Nanobody variants against the type II restriction enzyme MthTI

The target was the type II restriction enzyme MthTI of Methanothermobacter thermautotrophicus: MSNLLQAIMNIKSIQERNLGSYKGVQDSKNRMNQMGVTLEVFLKDAFCNTFDIENKDLVYSEYFSYLGNQNNPPDMILKGGDAVEVKKITGIKTSIQLNSSYPKSKLFVSDSRITEACKNCEDWEVKDIIYAIGTIPNRVLKLMFFVYGDCYAASPSIYQRIVEEVKGGLHSTGLEFSETNELGRINRVDPLGITDLRVRGMWIIKHPIKVFKNIIPPESIKNNNFNLIALMKAEKYKQFPKKDRKRIEAEDNIEVTDVKIKDPDNPAKLLDSVLVRYDEI

The starting nanobody, numbered sequentially rather than by an antibody scheme, was: EVQLVESGGGVVQPGGSLRLSCAASGFTFPFNYMSWVRQAPGKGPEWVSRIGNKNTYTFYADSVKGRFTISRDNSKNTLYLQMNSLRPEDTALYYCARWLYGDTMDQSSSQGTLVTVSS

Here is the predicted structure of the unmutated complex.
């Protein structure tokens, strides 16, 4: 079974091998682009260690219980493991579009936005979710940030309360209102009664590099060719197999650091967390 | 419990050198960024330097850049500060701290070591 620590080691391995392959031919701008793959394929290959394999779909079926589509979260589920949601952005500090789905601290089988295939891919009720956020300025992958939802998003009740307050406000306007799967619709707002206003929640979230700038010194990423950063609660890190933890801790060019982050549910509280970094200078 | 024990302070002439040490216990030293902080008499604390959990990432206050070198030996759980070209304004109590978040550092059980630079 694969996990995030294995994916980090596989990314490190391919980055080091590709540098060796390209030293005499061209500079090392974008390993993902030089391999001719999308971010989603790059990440699937990272979890499966299939960067060099022609028949990837067979290996993918061994490691993933679910591979999704761009309209429904998540993008993938590791067999017996975590869910992964992939986000591609072009700016290092650009906010991330989540559309009509608020960010998830955990993935629940009861979530309305996931497919029946996802609900039925395993016997599960709740999973950890990894937001895998690739920052790709000018088609070059510069930053791969893996952040667990429970480090980054608040509990669902916080977002659900806001949705209910906004719906209540819309209902209280005295205008013709219809319920939708989103916030609502205000009908017949013009004198001819031919115009409806569709009210949608379009959620955005700050890039984790901005959110966690106090544990990621800007000087440590400024001029690097590639940065990989992973953030998780300390108890999540301890749940990975001991062999995987020992392997990554032994690497000279990987930092595994104890840090504290603010609790997304209550910023007065600090959470024990682990920050993993692989930086290619 | 976290223990941080500084040593290596003393009296030195301007232009001289000292090497400070900080012995750490009670936490996983290789998993923590570490800092040096100093406090001159009658002044508040001043951050001096920080190092990542490997010797790769080092950071310095402008007042000490080029003169001070932070380092660590994870096999001995020890943090170092090599101070060269010392000036009277470097006179302070020096202590190490475990860096945790932003400008917040955990220096519980830190005692400090006094550096006096005078002619």
């Amino acid at each position: 079974m694969s996990n995030l620590l294995q994916a980090i080691m596989n990314i490190k391995s391919i980055q080091e091998r590709n540098l060796g392959s390209y030293k005499g031919v061209q500079d090392s701008k974008n390993r993902m682009n030089q391999m001719g793959v999308t971010l989603e394929v790059f990440l699937k290959d990272a979890f499966c260690n299939t960067f060099d394999i022609e028949n990837k779909d067979l290996v993918y079926s061994e490691y993933f219980s679910y591979l999704g589509n761009q309209n429904n979260p998540p993008d993938m589920i590791l067999k017996g493991g975590d869910a992964v949601e992939v986000k591609k952005i072009t700016g290092i500090k650009t906010s991330i579009q989540l559309n009509s789905s608020y960010p998830k601290s955990k993935l629940f089988v009861s979530d309305s936005r996931i497919t029946e295939a996802c609900k039925n891919c395993e016997d599960w009720e709740v999973k950890d979710i990894i937001y895998a956020i690739g920052t790709i300025p000018n088609r070059v992958l510069k930053l791969m940030f893996f952040v667990y939802g429970d480090c980054y998003a608040a509990s669902p009740s916080i977002y659900q309360r806001i949705v209910e307050e906004v719906k209540g406000g819309l209902h209280s306007t005295g205008l013709e209102f219809s319920e939708t799967n989103e916030l609502g619709r205000i009908n017949r707002v013009d004198p001819l009664g031919i115009t409806d206003l569709r009210v949608r929640g379009m959620w955005i979230i700050k890039h984790p590099i901005k959110v966690f700038k106090n544990i990621i010194p800007p000087e440590s990423i400024k001029n690097n060719n590639f940065n990989l950063i992973a953030l998780m609660k300390a108890e999540k890190y301890k749940q990975f197999p001991k062999k995987d933890r020992k392997r990554i801790e032994a690497e000279d060019n990987i930092e595994v650091t104890d840090v504290k982050i603010k609790d997304p549910d209550n910023p007065a509280k600090l959470l024990d967390s682990v920050l993993v970094r692989y930086d290619e200078i | 419990e976290v223990q941080l024990v500084e040593s290596g302070g003393g009296v030195v002439q301007p232009g001289g050198s000292l090497r400070l040490s900080c012995a750490a216990s009670g936490f996983t030293f290789p998993f923590n960024y570490m800092s040096w902080v100093r406090q001159a008499p009658g002044k508040g604390p001043e951050w001096v330097s920080r190092i990542g959990n490997k010797n790769t990432y080092t950071f310095y206050a402008d007042s000490v850049k080029g003169r001070f070198t932070i380092s660590r030996d994870n096999s001995k759980n020890t943090l170092y500060l090599q101070m060269n070209s010392l000036r009277p304004e470097d006179t302070a109590l020096y202590y190490c701290a475990r860096w945790l978040y932003g400008d917040t550092m955990d220096q519980s059980s830190s005692q400090g070591t006094l550096v006096t630079v005078s002619s």

All structures and binding outcomes described here were predicted by computer, not measured.

Trial 1 made the edits T56N and Y101Q in the starting binder, and computed binding stayed about level. N56 formed a hydrogen bond to target E255, where threonine had made no steady contact. Q101 gave up the tyrosine's packing against target N214 and bonded to the backbone of target K260 instead. A gain and a loss may have cancelled, but the edits were not tested apart. The start remained the working design.

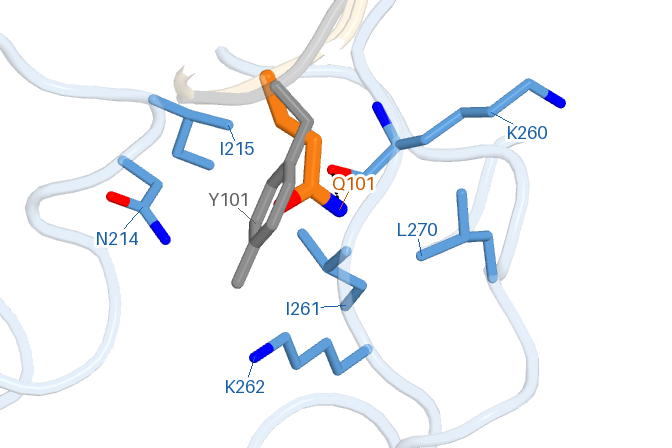
Y101Q is shown with the old side chain in gray, the new one in orange and target residues, including N214, K260 and K262, in blue. Throughout, dashed lines are the polar contacts of just the one model drawn; some don't hold up in repeat predictions, and the text doesn't count them.

Trial 2 combined T56G with Y57D, and the predicted effect was negative. Binder Y57 had rested against target S220, E255 and D279 and hydrogen-bonded to D279, whereas the variant could not be placed reliably. Putting a carboxylate near acidic residues was a plausible cause, although the glycine may also have contributed.

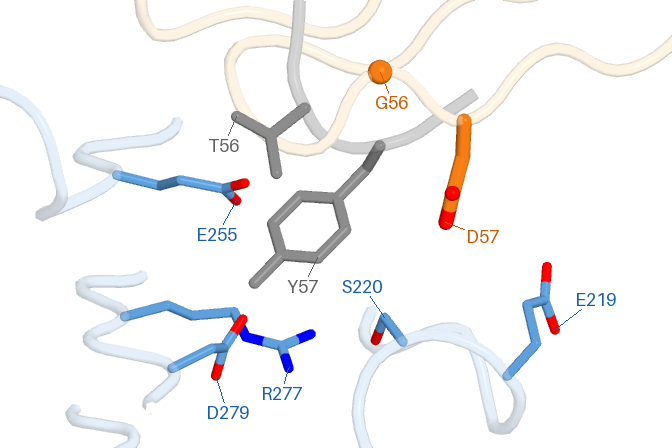
Y57D and T56G are shown with target E219, S220, E255, R277 and D279.

With F31L and W99L in trial 3, computed binding went down. Binder F31 had packed against target E249, V256 and D258, and binder W99 against target N214 and I215. No dependable binding geometry emerged for the variant. Leucine probably could not replace the broad aromatic surface at one or both sites.

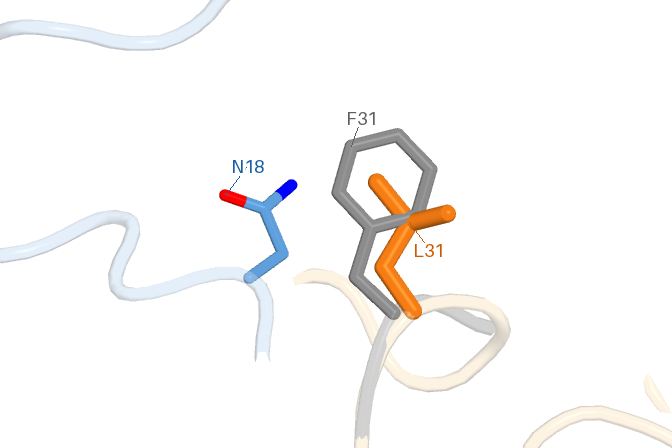
F31L is shown with target N18, with the old binder superimposed on the new pose.

Trial 4 introduced P30S and T56S, which had a positive predicted effect. Binder residue 30 only grazed target V256 before and after, while S56 gained a hydrogen bond to target E255. Binder Y101 also added a hydrogen bond to target N214 and packing against K260. The small hydroxyl side chain may have suited the glutamate, or removing proline may have relaxed the loop. Both edits entered the working design.

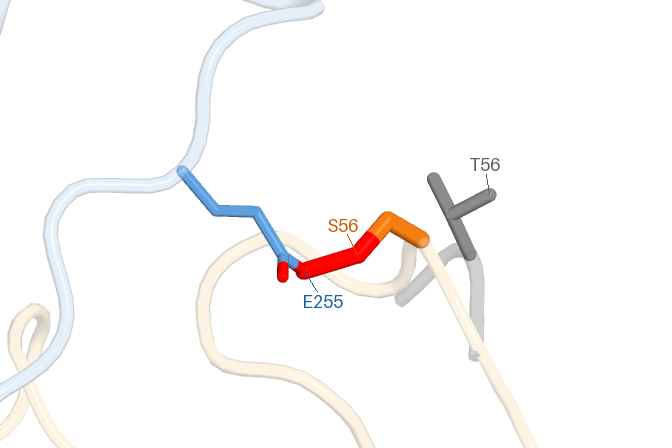
T56S is shown with target E255.

Trial 5 paired G52T with K54R, and computed binding fell. T52 gained a hydrogen bond to target E255, and R54 formed a salt bridge with target D252 while dropping the lysine's bond to the backbone of target I254. However, binder Y33, S56 and Y57 all lost contacts with E255. The larger side chains seemed to disturb the arrangement around that glutamate, at a cost the new bonds did not repay.

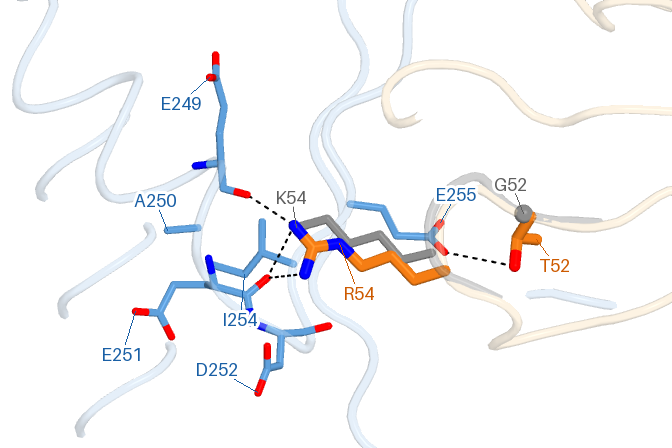
K54R and G52T are shown with target E249, E251, D252, I254 and E255.

In trial 6, G52S and Y57F raised computed binding slightly. S52 hydrogen-bonded to target E255, which glycine had hardly reached, and the backbones of binder K54 and S56 also bonded to it, although binder Y33 lost its hold there. F57 gave up the tyrosine's hydrogen bond to target D279 and lay against S220, R277 and D279. The loop's closer engagement of E255 may have outweighed the losses, but neither edit could be credited alone. Both were carried forward.

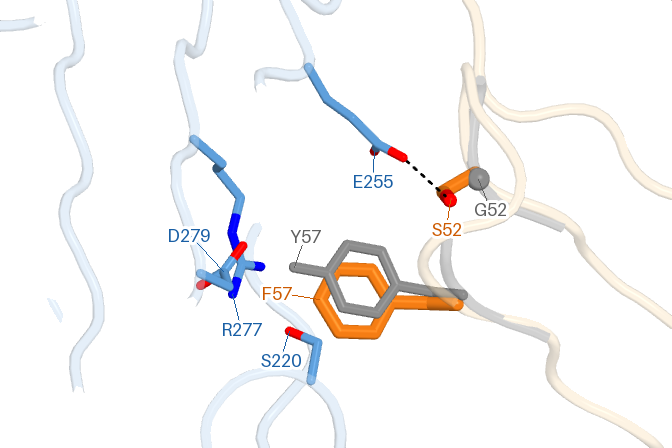
Y57F and G52S are shown with target S220, E255, R277 and D279.

Trial 7 tested L100Y, and the predicted effect was neutral. Leucine had packed against target D258 and K260; tyrosine packed against V259 and K260 and kept the backbone-to-backbone hydrogen bond with K260. Binder Y101 lost contact with target L270. This looked like a roughly even exchange of surfaces, and the working design kept leucine.

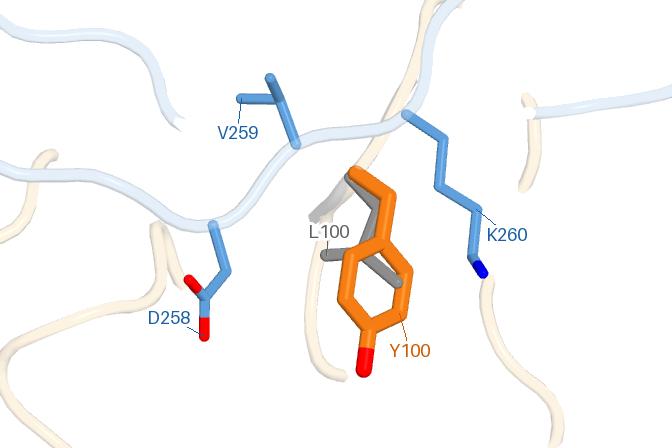
L100Y is shown with target D258, V259 and K260.

G102R, in trial 8, had a negative predicted effect. Arginine preserved the glycine's backbone hydrogen bond with target N214 and added further bonding and packing there. Elsewhere, binder K54 lost its packing against target D252 and E255, and binder S56 lost its backbone bond to E255. Making room for a side chain at position 102 may have shifted the binder enough to loosen the other loop.

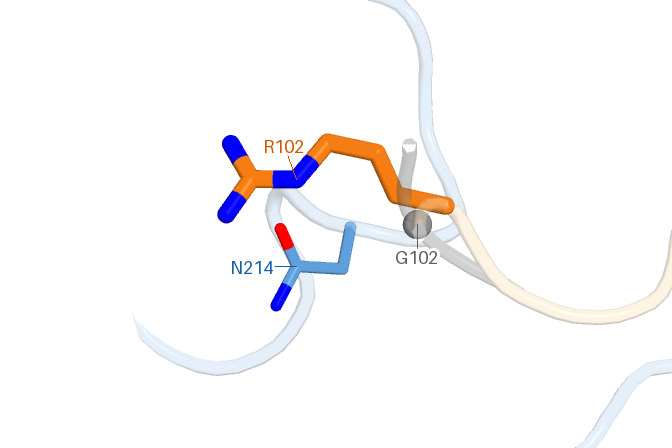
G102R is shown with target N214.

Trial 9 made the edit L100E, and computed binding went down sharply. Glutamate kept the backbone bond with target K260 and formed a salt bridge to it, but no longer packed against target D258. Binder F57 came away from target R277 and D279, and binder S56 lost its backbone bond to target E255. Repulsion from D258 and the cost of partly burying a charge probably outweighed the salt bridge.

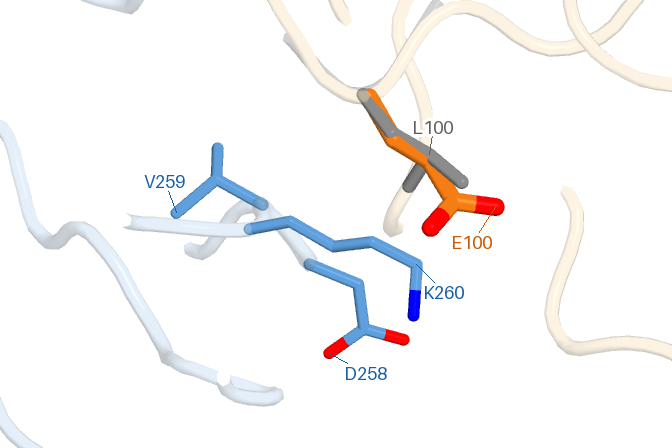
L100E is shown with target D258, V259 and K260.

The predicted effect of Y33H in trial 10 was strongly negative. In the working design, Y33 had packed only against target T257, yet with histidine the binder had no well-defined position on the target. That modest contact did not explain the size of the drop. The larger ring may also have supported the neighbouring binder loops.

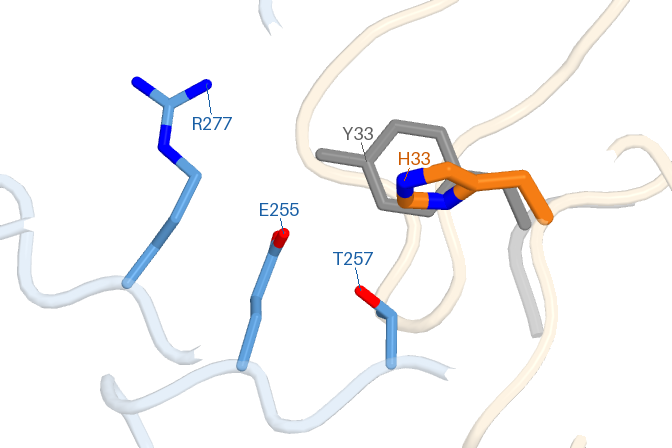
Y33H is shown with target E255, T257 and R277.

Trial 11 tested L100F, and computed binding went up slightly. Phenylalanine retained the leucine's packing against target D258 and K260 and the backbone bond with K260, while also reaching V259. An uncharged ring apparently covered this strand a little more fully, adding V259 without giving up D258 as tyrosine had. F100 joined the working design.

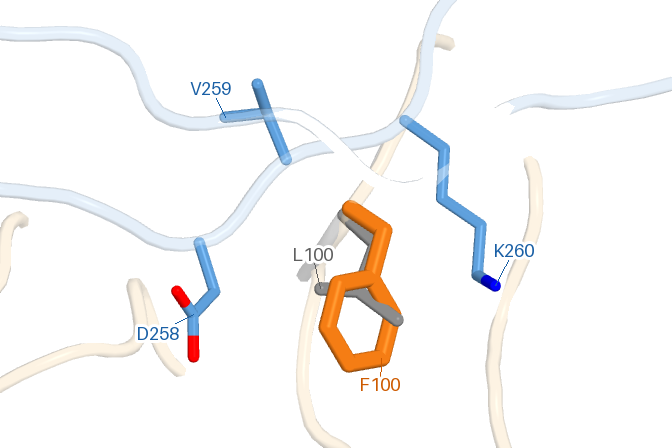
L100F is shown with target D258, V259 and K260.

S52H followed in trial 12, with a large negative predicted effect. Serine had hydrogen-bonded to target E255, and the histidine variant gave no trustworthy arrangement of the complex. Together with the threonine variant in trial 5, this suggested that position 52 had room for only a very small residue.

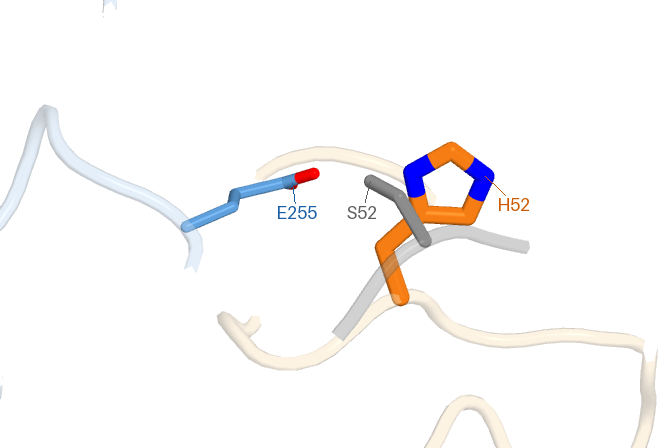
S52H is shown with target E255.

In trial 13, G102L lowered computed binding. Leucine kept the backbone bond with target N214 and packed against that residue, but binder F100 lost contact with target V259, and binder Y101 with target K260 and K262. As with arginine, a local gain came with losses elsewhere. Since a charged and a nonpolar side chain both fared worse, bulk or the loss of glycine's backbone freedom was a likelier cause than charge.

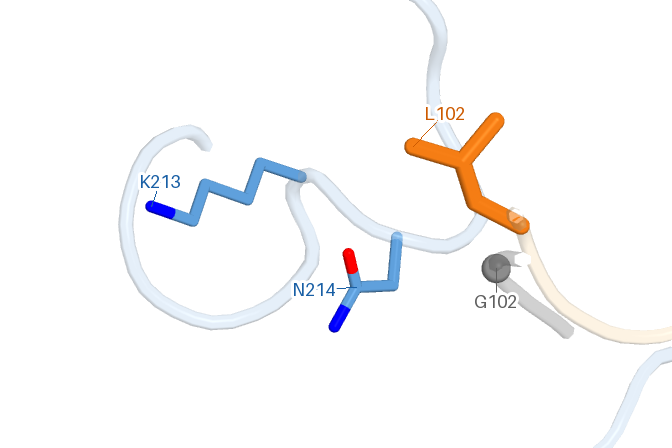
G102L is shown with target K213 and N214.

Trial 14 combined F31H with N53G, and the predicted effect was positive. H31 preserved the phenylalanine's packing against target E249 and its backbone bond with target D258. N53 had packed against target E255 and T257 and bonded to V256 and T257; glycine replaced these contacts with a hydrogen bond from its backbone to E255, against which binder S56 now also packed. Glycine may have let the loop close around the glutamate, and histidine may have suited its acidic neighbours, but their shares were not separated. Both edits were kept.

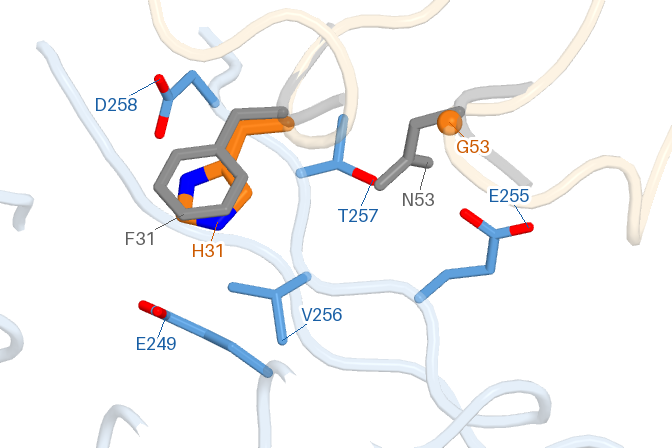
F31H and N53G are shown with target E249, E255, V256, T257 and D258.

F100Y, in trial 15, left computed binding essentially unchanged. Tyrosine held on to target V259 and K260 but lost D258, which binder H31 now packed against, and binder F57 lost contact with target D279. As in trial 7, tyrosine was tolerated without evident benefit, so the working design kept phenylalanine.

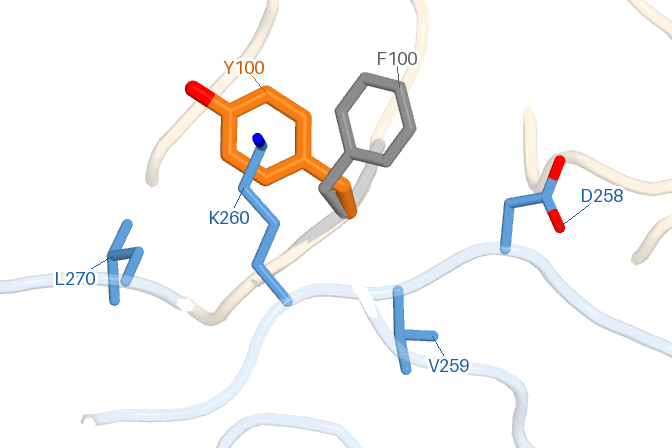
F100Y is shown with target D258, V259, K260 and L270.

Trial 16 made the edits G53N and F57N, and computed binding dropped steeply. The G53 backbone had bonded to target E255, and F57 had lain against target S220, R277 and D279; the variant's placement was too uncertain to assign contacts. Earlier working designs had accommodated N53, so loss of the ring at position 57 was the likelier main cause, consistent with trial 2, though neither trial isolated it.

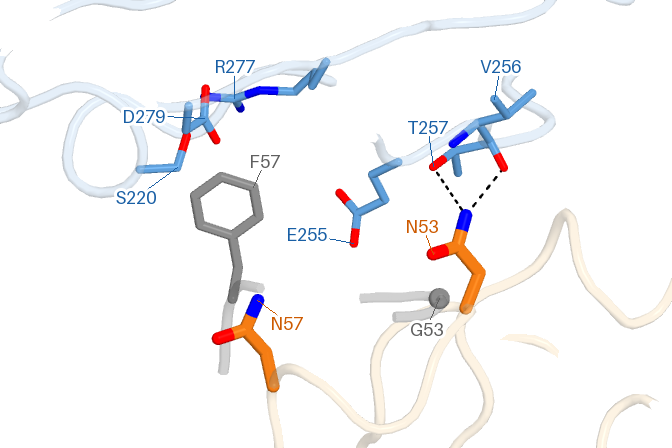
G53N and F57N are shown with target S220, E255, V256, T257, R277 and D279.

The best design overall was that of trial 14, which carried P30S, F31H, G52S, N53G, T56S, Y57F and L100F and ranked far above the start in predicted binding. Its modelled interface was assigned with confidence.

Its sequence was: EVQLVESGGGVVQPGGSLRLSCAASGFTFSHNYMSWVRQAPGKGPEWVSRISGKNSFTFYADSVKGRFTISRDNSKNTLYLQMNSLRPEDTALYYCARWFYGDTMDQSSSQGTLVTVSS

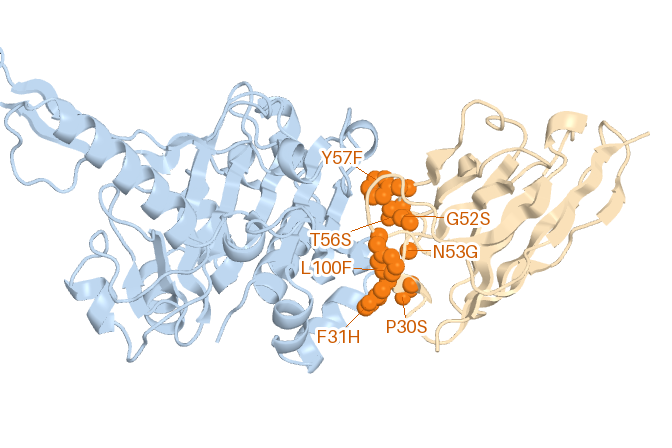
The whole final complex is shown with the target in pale blue, the binder in pale orange and the side chains that differ from the start as orange spheres.

Taken together, the predictions favored a binder that surrounded target E255 with hydrogen bonds from small residues: serine at positions 52 and 56 and glycine at 53, with K54 bonding to the target backbone at E249, E251 and I254. Backbone-to-backbone bonds further tied binder positions 31, 100 and 102 to target D258, K260 and N214, respectively. Around these polar contacts, the favored side chains were rings. Binder H31 lay against target E249, Y33 against T257, and F57 against S220, R277 and D279. Binder F59, W99 and Y101 covered the target stretch from N214 to E219, although F59 was never varied. Position 100 suited a large uncharged residue along target D258 to K260, with phenylalanine slightly ahead of leucine and tyrosine close to both.

The predictions disfavored histidine at binder positions 33 and 52, glutamate at 100, and bulky replacements for G102. On the weaker evidence of paired edits, they also disfavored short polar or acidic residues at 57, leucines at 31 and 99, and T52 with R54. Variants that gained a salt bridge or local packing but loosened contacts elsewhere repeatedly ranked lower, so the predictions favored keeping both the loop around target E255 and the aromatic contacts seated.